The starting design is a 94-residue helical minibinder that lays its first two helices against a MaoC-like domain-containing protein from Halobacteria.

Target sequence: MSGPVRYYDDLSVGDTFETRGRTITETHLVTHAGNTGDMNELQMNAAYAADTKFGERPVHAPLTYSVMEGLITSDFRNEASNVCYYGLDSMRILAATFVGDTITVHREIVDKRDKSPGGIVTFRDEVTTDDGRTVLVCETLEYIRKRPEGE

Starting binder: DDDDDDDDERREARRLIVRMADRARRFLARILNGDGDGGPSKEEKKRILRRLYLAFKFRLDIYRDDDDDDNDDFIRLLESILNWLSAQYDALDR

Predicted structure:
């Protein structure tokens, strides 16, 4: 599933977008650990995590970021116009994400740099949970194509 | 120049905390005052309150360790939020 076609020319600094929600599951946590080898006691041992300040297993911060990217891909990006992921700046983890959290991504365009035949668009991305936490903020840079001539 | 970047980053993080507090208060108003048919259980409410408490407490600890007096009003806001969250948590056991 893809978002609507958004050419570089259709985007303006200050534009905002929101994705649908996605619930983080135990399957996400265990699969991420298995795929990456990041099997820390905090994520893999619920009895251990219960005795920490978290009281439960927090998910890996990179997993939260990966689900953010999946939401953006599903709801914002379109292959007709979005050429490539260009870069990531200023990522901060502001709070833990836990199994059962539903996350939503809020995007704001903060910069555009014209490049022929497209441009670099900088998005400020904020990941929130349904109970109101902001868990991650970053700037995502994407190379987005200009509208083809005659369209 | 690095100090100016840190001040801007801290100011933006402070705005994010205010937004987080607003979202959390609205969410909690929905779930704590609901009569419970299909709503979250007492244990789920406690988990939600703990998650929120941790998020604000982490921010408070950072600002308390800072020597910047400009944070005093923000520290008072965070303390107010944490006190309120603790009261909601304690109320679930009554």
């Amino acid at each position: 599933m893809s978002g609507p076609v958004r050419y570089y020319d259709d985007l303006s600094v200050g534009d905002t977008f929101e994705t649908r929600g996605r619930t983080i599951t135990e399957t996400h946590l265990v699969t991420h650990a298995g795929n990456t080898g990041d099997m820390n006691e905090l994520q893999m041992n619920a009895a251990y995590a219960a005795d920490t300040k978290f009281g439960e297993r927090p998910v890996h911060a990179p997993l939260t970021y990966s689900v953010m990217e999946g939401l953006i891909t599903s709801d914002f990006r379109n292959e007709a116009s979005n050429v490539c992921y260009y870069g990531l700046d200023s990522m901060r983890i502001l709070a833990a994400t836990f199994v059962g959290d539903t996350i939503t991504v809020h995007r704001e365009i903060v910069d555009k740099r014209d490049k022929s035949p497209g441009g670099i668009v900088t998005f400020r991305d904020e990941v929130t949970t349904d109970d109101g936490r902001t868990v991650l903020v970053c700037e995502t840079l994407e190379y987005i194509r200009k509208r083809p001539e005659g369209e | 120049d690095d100090d100016d970047d840190d001040d801007d980053e801290r100011r933006e993080a402070r705005r994010l905390i205010v937004r987080m507090a607003d979202r959390a208060r609205r969410f909690l108003a929905r779930i704590l005052n609901g009569d419970g048919d299909g709503g979250p259980s007492k244990e789920e409410k406690k988990r939600i309150l703990r998650r929120l408490y941790l998020a604000f407490k982490f921010r408070l600890d950072i600002y308390r360790d800072d020597d910047d007096d400009d944070n005093d009003d923000f520290i008072r806001l965070l303390e107010s939020i944490l006190n309120w969250l603790s009261a909601q948590y304690d109320a679930l056991d009554r």

Helix 1 runs past the target's Arg92 and Leu94, over strand residues Arg124 and Glu126, to the loop from Asp130 to Thr134. Helix 2 meets that loop too, and reaches target residues Lys53 to Glu56 and Phe98 to Asp101. All structures and binding outcomes here come from computation, not measurement. Each variant is built on the running best, initially this design.

## Variant 1: positions 16 and 55

Binder Leu16, resting on target Leu94, becomes Met, and Ala55, against target Arg133, becomes Tyr. Carrying both, the design is predicted to be a far weaker binder than the running best. No reliable bound arrangement emerges. Tyrosine may overfill alanine's space, though methionine could also be responsible.

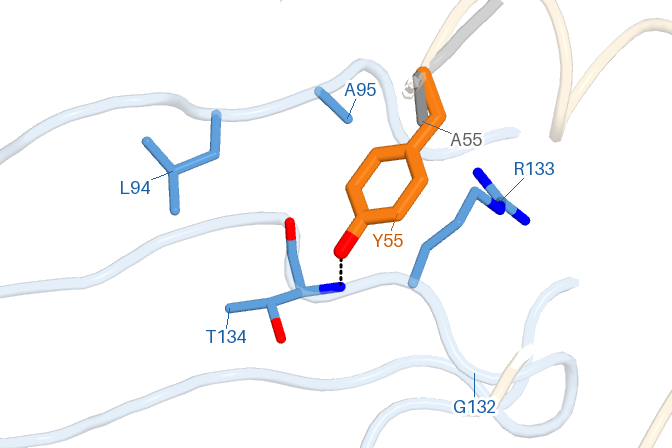
Ala55 to Tyr near target Leu94, Ala95 and Arg133, with the old side chain gray, the new one orange and target residues blue. The close-ups each come from a single predicted structure, whose polar contacts are dashed; the text follows the consensus of the predictions, so the two can differ.

## Variant 2: positions 12 and 27

Binder Glu12, salt-bridged to target Arg124, becomes Met, and Phe27, lying against target Asp130 and Asp131, becomes Trp. With this pair, the binder ends up binding worse in the model. Trp27 keeps the same neighbours, but Met12 finds no lasting partner, so the lost salt bridge is a plausible cost.

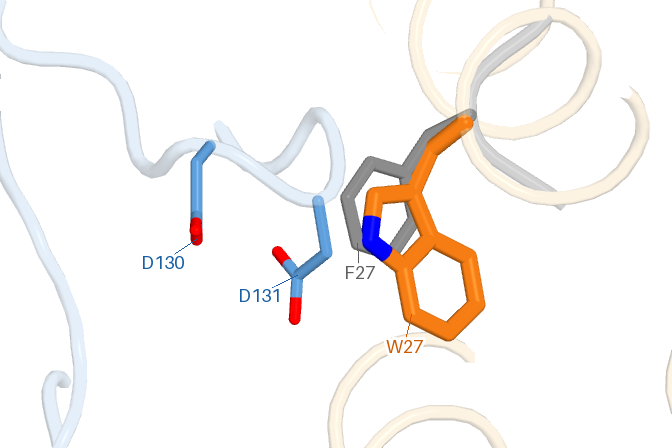
Phe27 to Trp beside target Asp130 and Asp131.

## Variant 3: positions 16 and 27

Leu16 to Met, at target Leu94, now accompanies Phe27 to Asn, at the target's Asp130 and Asp131. If these go ahead, the running best is expected to remain the better binder. The variant's placement is uncertain, so contacts cannot explain the result, although asparagine offers much less packing surface than a ring.

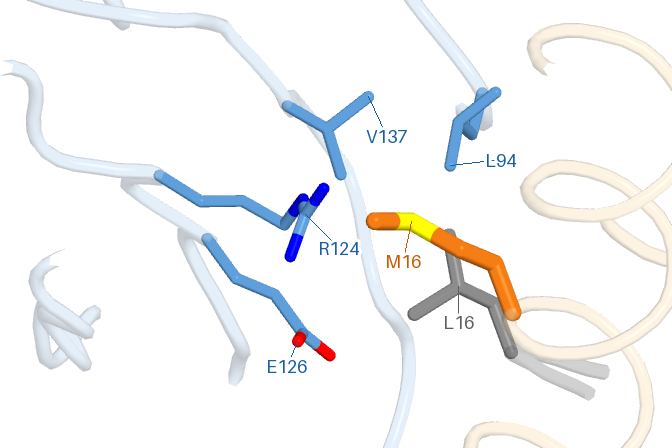
Leu16 to Met near target Leu94, Arg124, Glu126 and Val137.

## Variant 4: positions 19 and 58

Binder Arg19, paired with target Glu126 but near the positive Arg124, becomes Lys. Phe58, grazing target Leu94, becomes Tyr. Predicted affinity turns out essentially unchanged, and neither is kept. Lys19 preserves the salt bridge and Tyr58 only brushes target Ile93 and Leu94, so these conservative substitutions seem to do the same jobs.

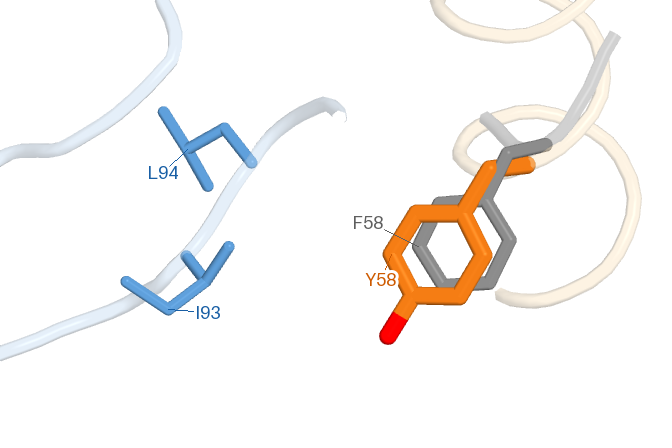
Phe58 to Tyr beside target Ile93 and Leu94.

## Variant 5: position 20

Binder Met20, packed against target Arg133 and Thr134, becomes His. In this variant, the modelled interaction is weakened, and no dependable docking is found. A rigid, polar ring may fit poorly where a flexible chain lay.

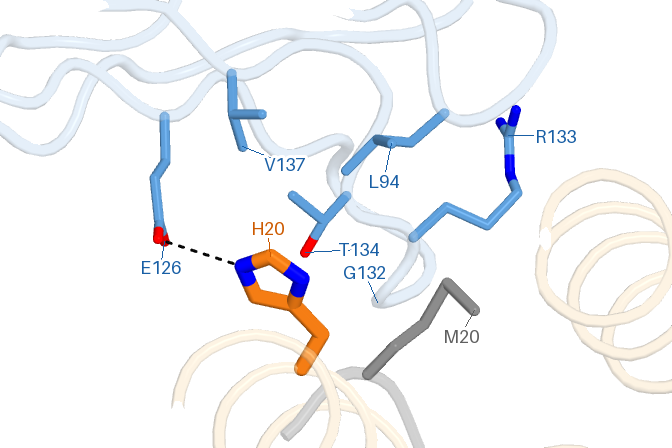
Met20 to His near target Gly132, Arg133 and Thr134.

## Variant 6: positions 9 and 48

Binder Glu9, salt-bridged to target Arg92, becomes Lys, and Ile48, against target Asp131, becomes Glu. Carrying these, the design is expected to bind about as well as the running best, which stays. Lys9 loses contact, while Glu48 still touches Asp131 despite their like charges. Both positions appear forgiving, perhaps because water screens charges there.

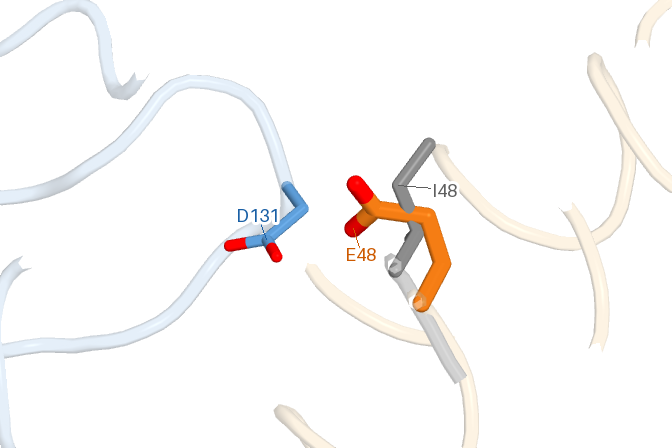
Ile48 to Glu beside target Asp131.

## Variant 7: position 59

Binder Arg59, in only glancing contact with target Leu94, becomes Ser. The binder ends up with better predicted binding, and this becomes the running best. Ser59 has no steady partner, but binder Phe58 now packs against Leu94, and Arg23 hydrogen-bonds to the backbone of target Gly132. Removing a long, charged chain may let the helices settle closer.

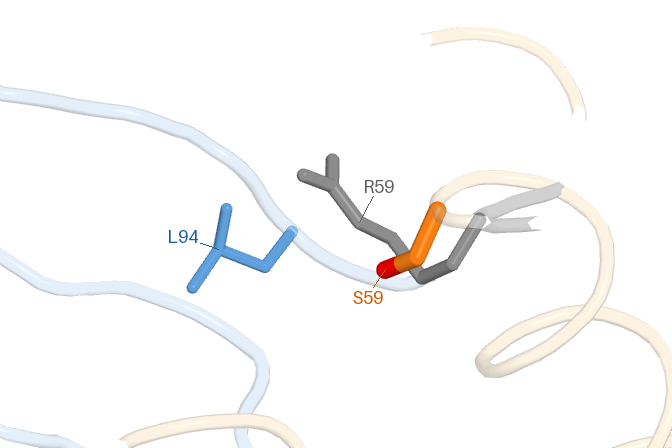
Arg59 to Ser near target Leu94.

## Variant 8: position 27

Binder Phe27, covering target Asp130 and Asp131, becomes His. If this goes ahead, the running best is predicted to be much the better binder. The variant has no trustworthy placement. Since the substitution comes alone, it suggests that this loop, though acidic, prefers phenylalanine's nonpolar face to a smaller, polar ring.

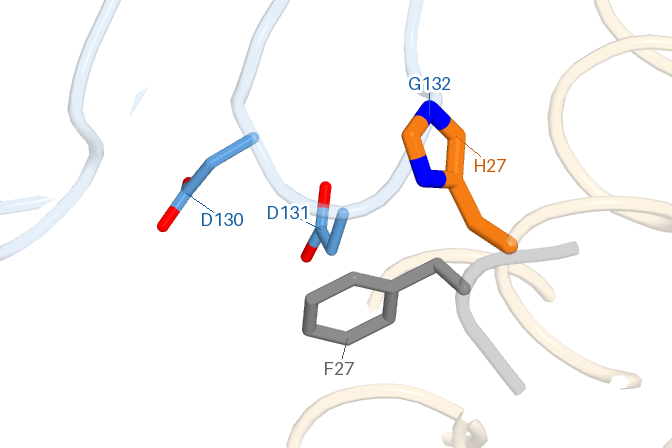
Phe27 to His beside target Asp130, Asp131 and Gly132.

## Variant 9: positions 9 and 50

Binder Glu9, partner of target Arg92, becomes Phe. Arg50, currently just skimming target Lys53 to Gly55, becomes Asp. Computed affinity turns out far lower. Phe9 rests on Arg92, Asp50 makes no steady contact, and binder Arg23 loses its hydrogen bonds to target Gly132 and Thr134. Given the earlier tolerance at position 9, the likelier cause is a new negative charge near target Glu56.

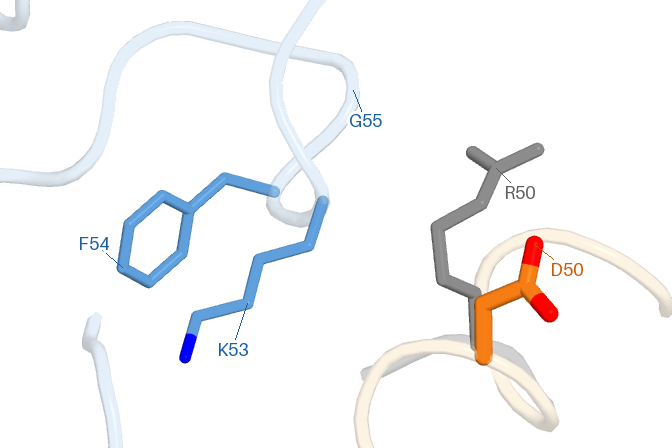
Arg50 to Asp near target Lys53, Phe54 and Gly55.

## Variant 10: positions 13 and 16

Binder Ala13, with no regular contact, becomes Ile, and Leu16, now against target Val137, becomes Val. The predicted interaction is strengthened, and both are carried forward. Ile13 lightly touches target Arg92 and Leu94, while Val16 packs against Thr134 as well as Val137. Shifting nonpolar bulk along the helix may improve the fit, though neither substitution is tested alone.

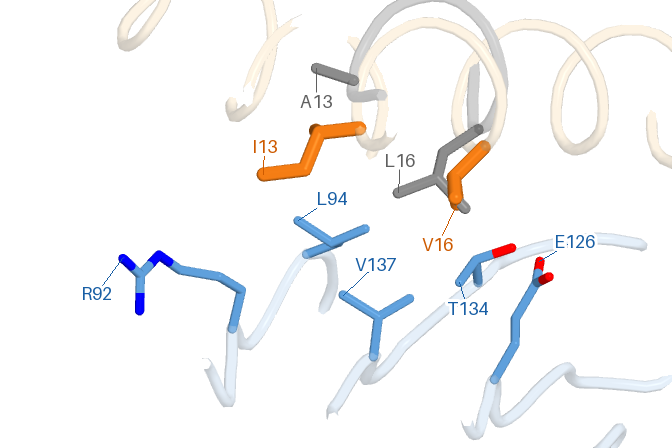
Leu16 to Val and Ala13 to Ile near target Arg92, Leu94, Thr134 and Val137.

## Variant 11: position 55

Binder Ala55, against target Arg133, becomes Thr. Carrying it, the design is predicted to be a weaker binder. Thr55 reaches target Ala95 as well as Arg133, but extra contact need not mean better fit. Together with the tyrosine variant, this suggests little room here.

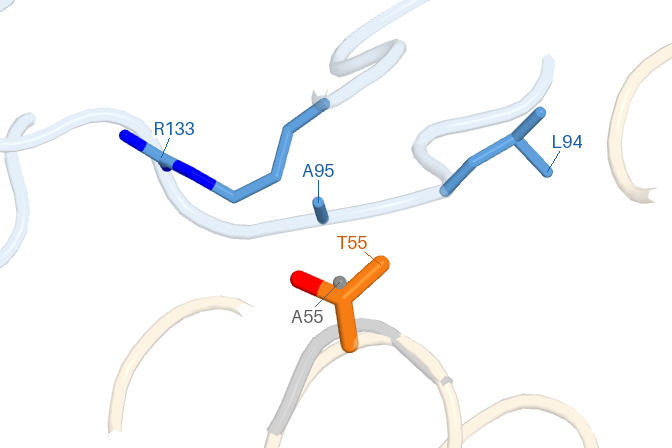
Ala55 to Thr beside target Leu94, Ala95 and Arg133.

## Variant 12: positions 23 and 50

Binder Arg23 becomes Lys and Arg50 becomes Gln. Arg23 salt-bridges target Glu126, lies against Thr128 and hydrogen-bonds to Thr134 and the Gly132 backbone. Arg50 here engages target Glu56 and the Phe54 backbone. The binder ends up binding far worse in the prediction. Lys23 only packs on Gly132, and Gln50 loses touch. Arginine's flat, charged tip can bond to several partners at once, which probably neither replacement reproduces.

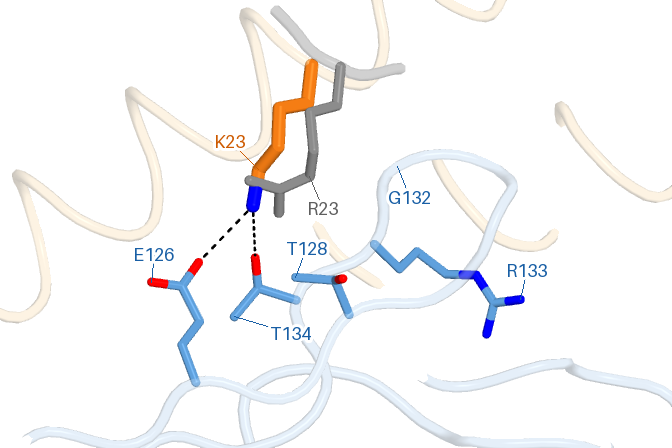
Arg23 to Lys among target Glu126, Thr128, Gly132 and Thr134.

## Variant 13: position 28

Binder Leu28, which has no steady target contact, becomes Val. If this goes ahead, the running best is expected to be roughly matched, so it stays. Val28 also remains off the interface, which likely explains the indifference.

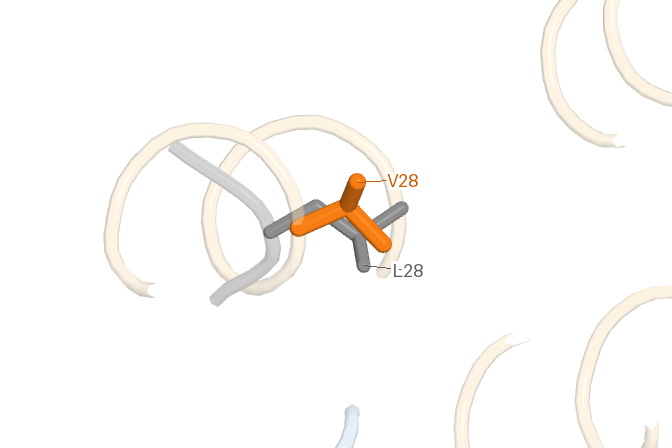
Leu28 to Val, with no target residue close enough to be drawn.

## Variant 14: positions 12 and 20

Binder Glu12, salt-bridged to target Arg124, becomes Tyr, and Met20, against target Arg133 and Thr134, becomes Ala. Predicted affinity turns out higher, and both join the running best. Tyr12 packs against target Arg124 and Val137 and hydrogen-bonds to Glu126, which loses its salt bridge to binder Arg23. Ala20 just grazes target Gly132 and Thr134. Tyrosine may replace the glutamate's contribution as methionine could not, and alanine may relieve crowding, but their effects cannot be separated.

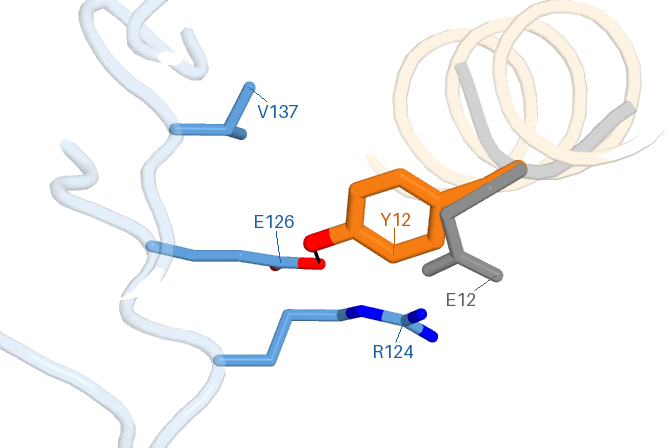
Glu12 to Tyr beside target Arg124, Glu126 and Val137.

## Variant 15: positions 27 and 51

Binder Phe27, on target Asp130 and Asp131, becomes Asn, and Arg51 becomes Tyr. Arg51 salt-bridges target Glu56 and Asp101, hydrogen-bonds to the Val99 backbone, and lies against Phe98 and Arg133. The modelled interaction is greatly weakened. Asn27 bonds to the Asp130 backbone and Tyr51 to Glu56, but the salt bridges and the Val99 bond are gone. Losing the charge and the phenyl ring probably both matter.

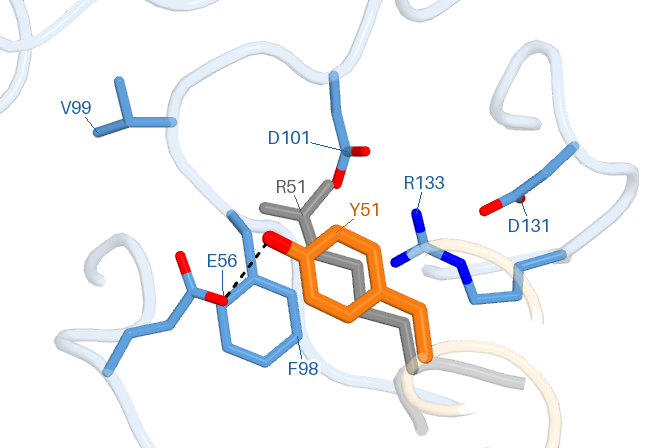
Arg51 to Tyr among target Glu56, Phe98, Val99, Asp101 and Arg133.

## Variant 16: positions 27 and 52

Binder Phe27, on the same aspartates, becomes Tyr, and Leu52, against target Asp131 and Arg133, becomes His. Carrying both, the design is predicted to be a weaker binder than the running best. Tyr27 keeps its neighbours and His52 hydrogen-bonds to the Asp131 backbone, but binder Tyr12, Ile13 and Arg23 each lose some packing. Helix 1 may be nudged out of place.

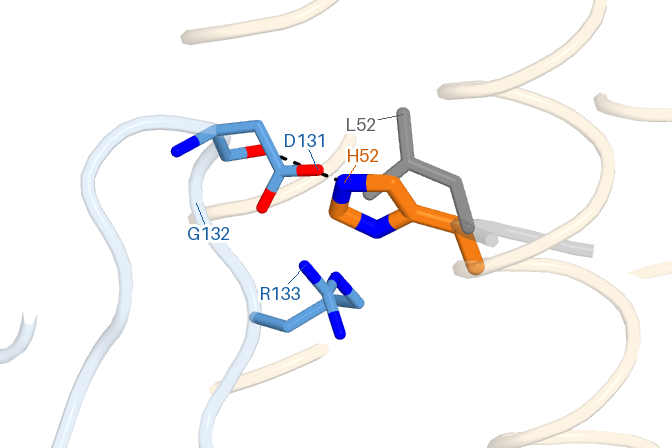
Leu52 to His beside target Asp131, Gly132 and Arg133.

## Variant 17: positions 52 and 69

Leu52 to His, at target Asp131 and Arg133, now accompanies Asp69 to Pro, in binder helix 3 and without steady target contact. The binder ends up with worse predicted binding. His52 makes the same backbone bond, and binder Ile13 and Arg23 again lose packing. The repetition points to histidine, although proline could also disturb its helix.

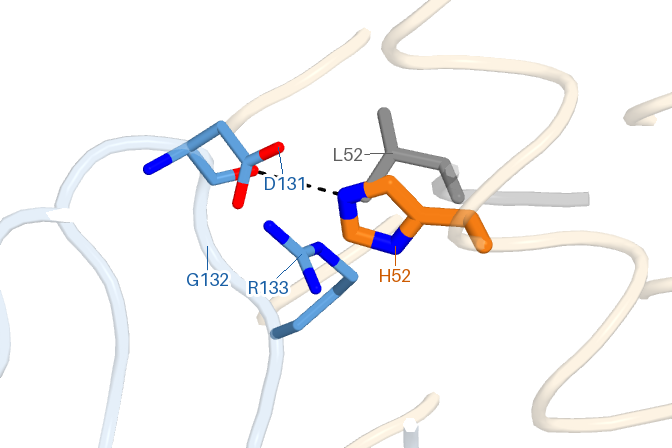
Leu52 to His near target Asp131, Gly132 and Arg133.

## What the target wants

The best design overall is variant 14, combining Arg59 to Ser, Ala13 to Ile, Leu16 to Val, Glu12 to Tyr and Met20 to Ala. It is predicted to bind far better than the start, with a confidently modelled interface.

Final binder: DDDDDDDDERRYIRRVIVRAADRARRFLARILNGDGDGGPSKEEKKRILRRLYLAFKFSLDIYRDDDDDDNDDFIRLLESILNWLSAQYDALDR

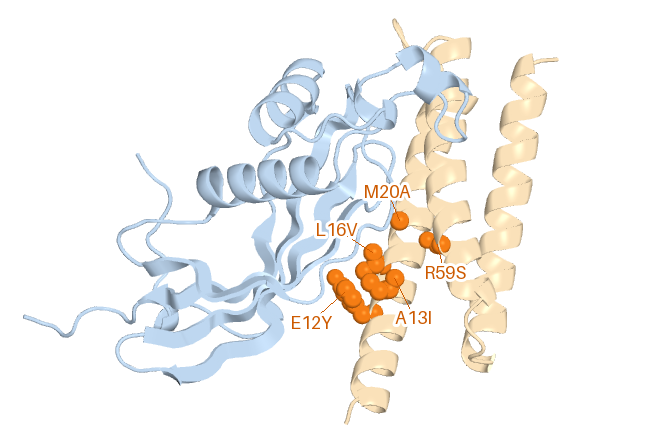
The final complex, with the target pale blue, the binder pale orange and side chains that differ from the start as orange spheres.

The predictions favor arginines at binder positions 23, 50 and 51, bonding to the target's Gly132 and Thr134, Phe54 and Glu56, and Glu56, Val99 and Asp101, respectively. Each was replaced only alongside another substitution, but always at a large predicted cost. Around target Asp130 to Arg133, they favor nonpolar packing from binder Phe27, Leu52 and a small Ala55.

Along helix 1, the preferred set is Tyr12 across target Arg124, Glu126 and Val137, branched nonpolar Ile13 and Val16, and a small Ala20. A short side chain at 59 appears to let binder Phe58 reach target Leu94. Binder positions 9, 28 and 48 seem tolerant, and 19 accepts either Arg or Lys.

The predictions argue against histidine at 20, 27 or 52, extra bulk at 55, and giving up those three arginines. A new hydrogen bond does not appear to repay the loss of well-fitted packing or salt bridges by itself.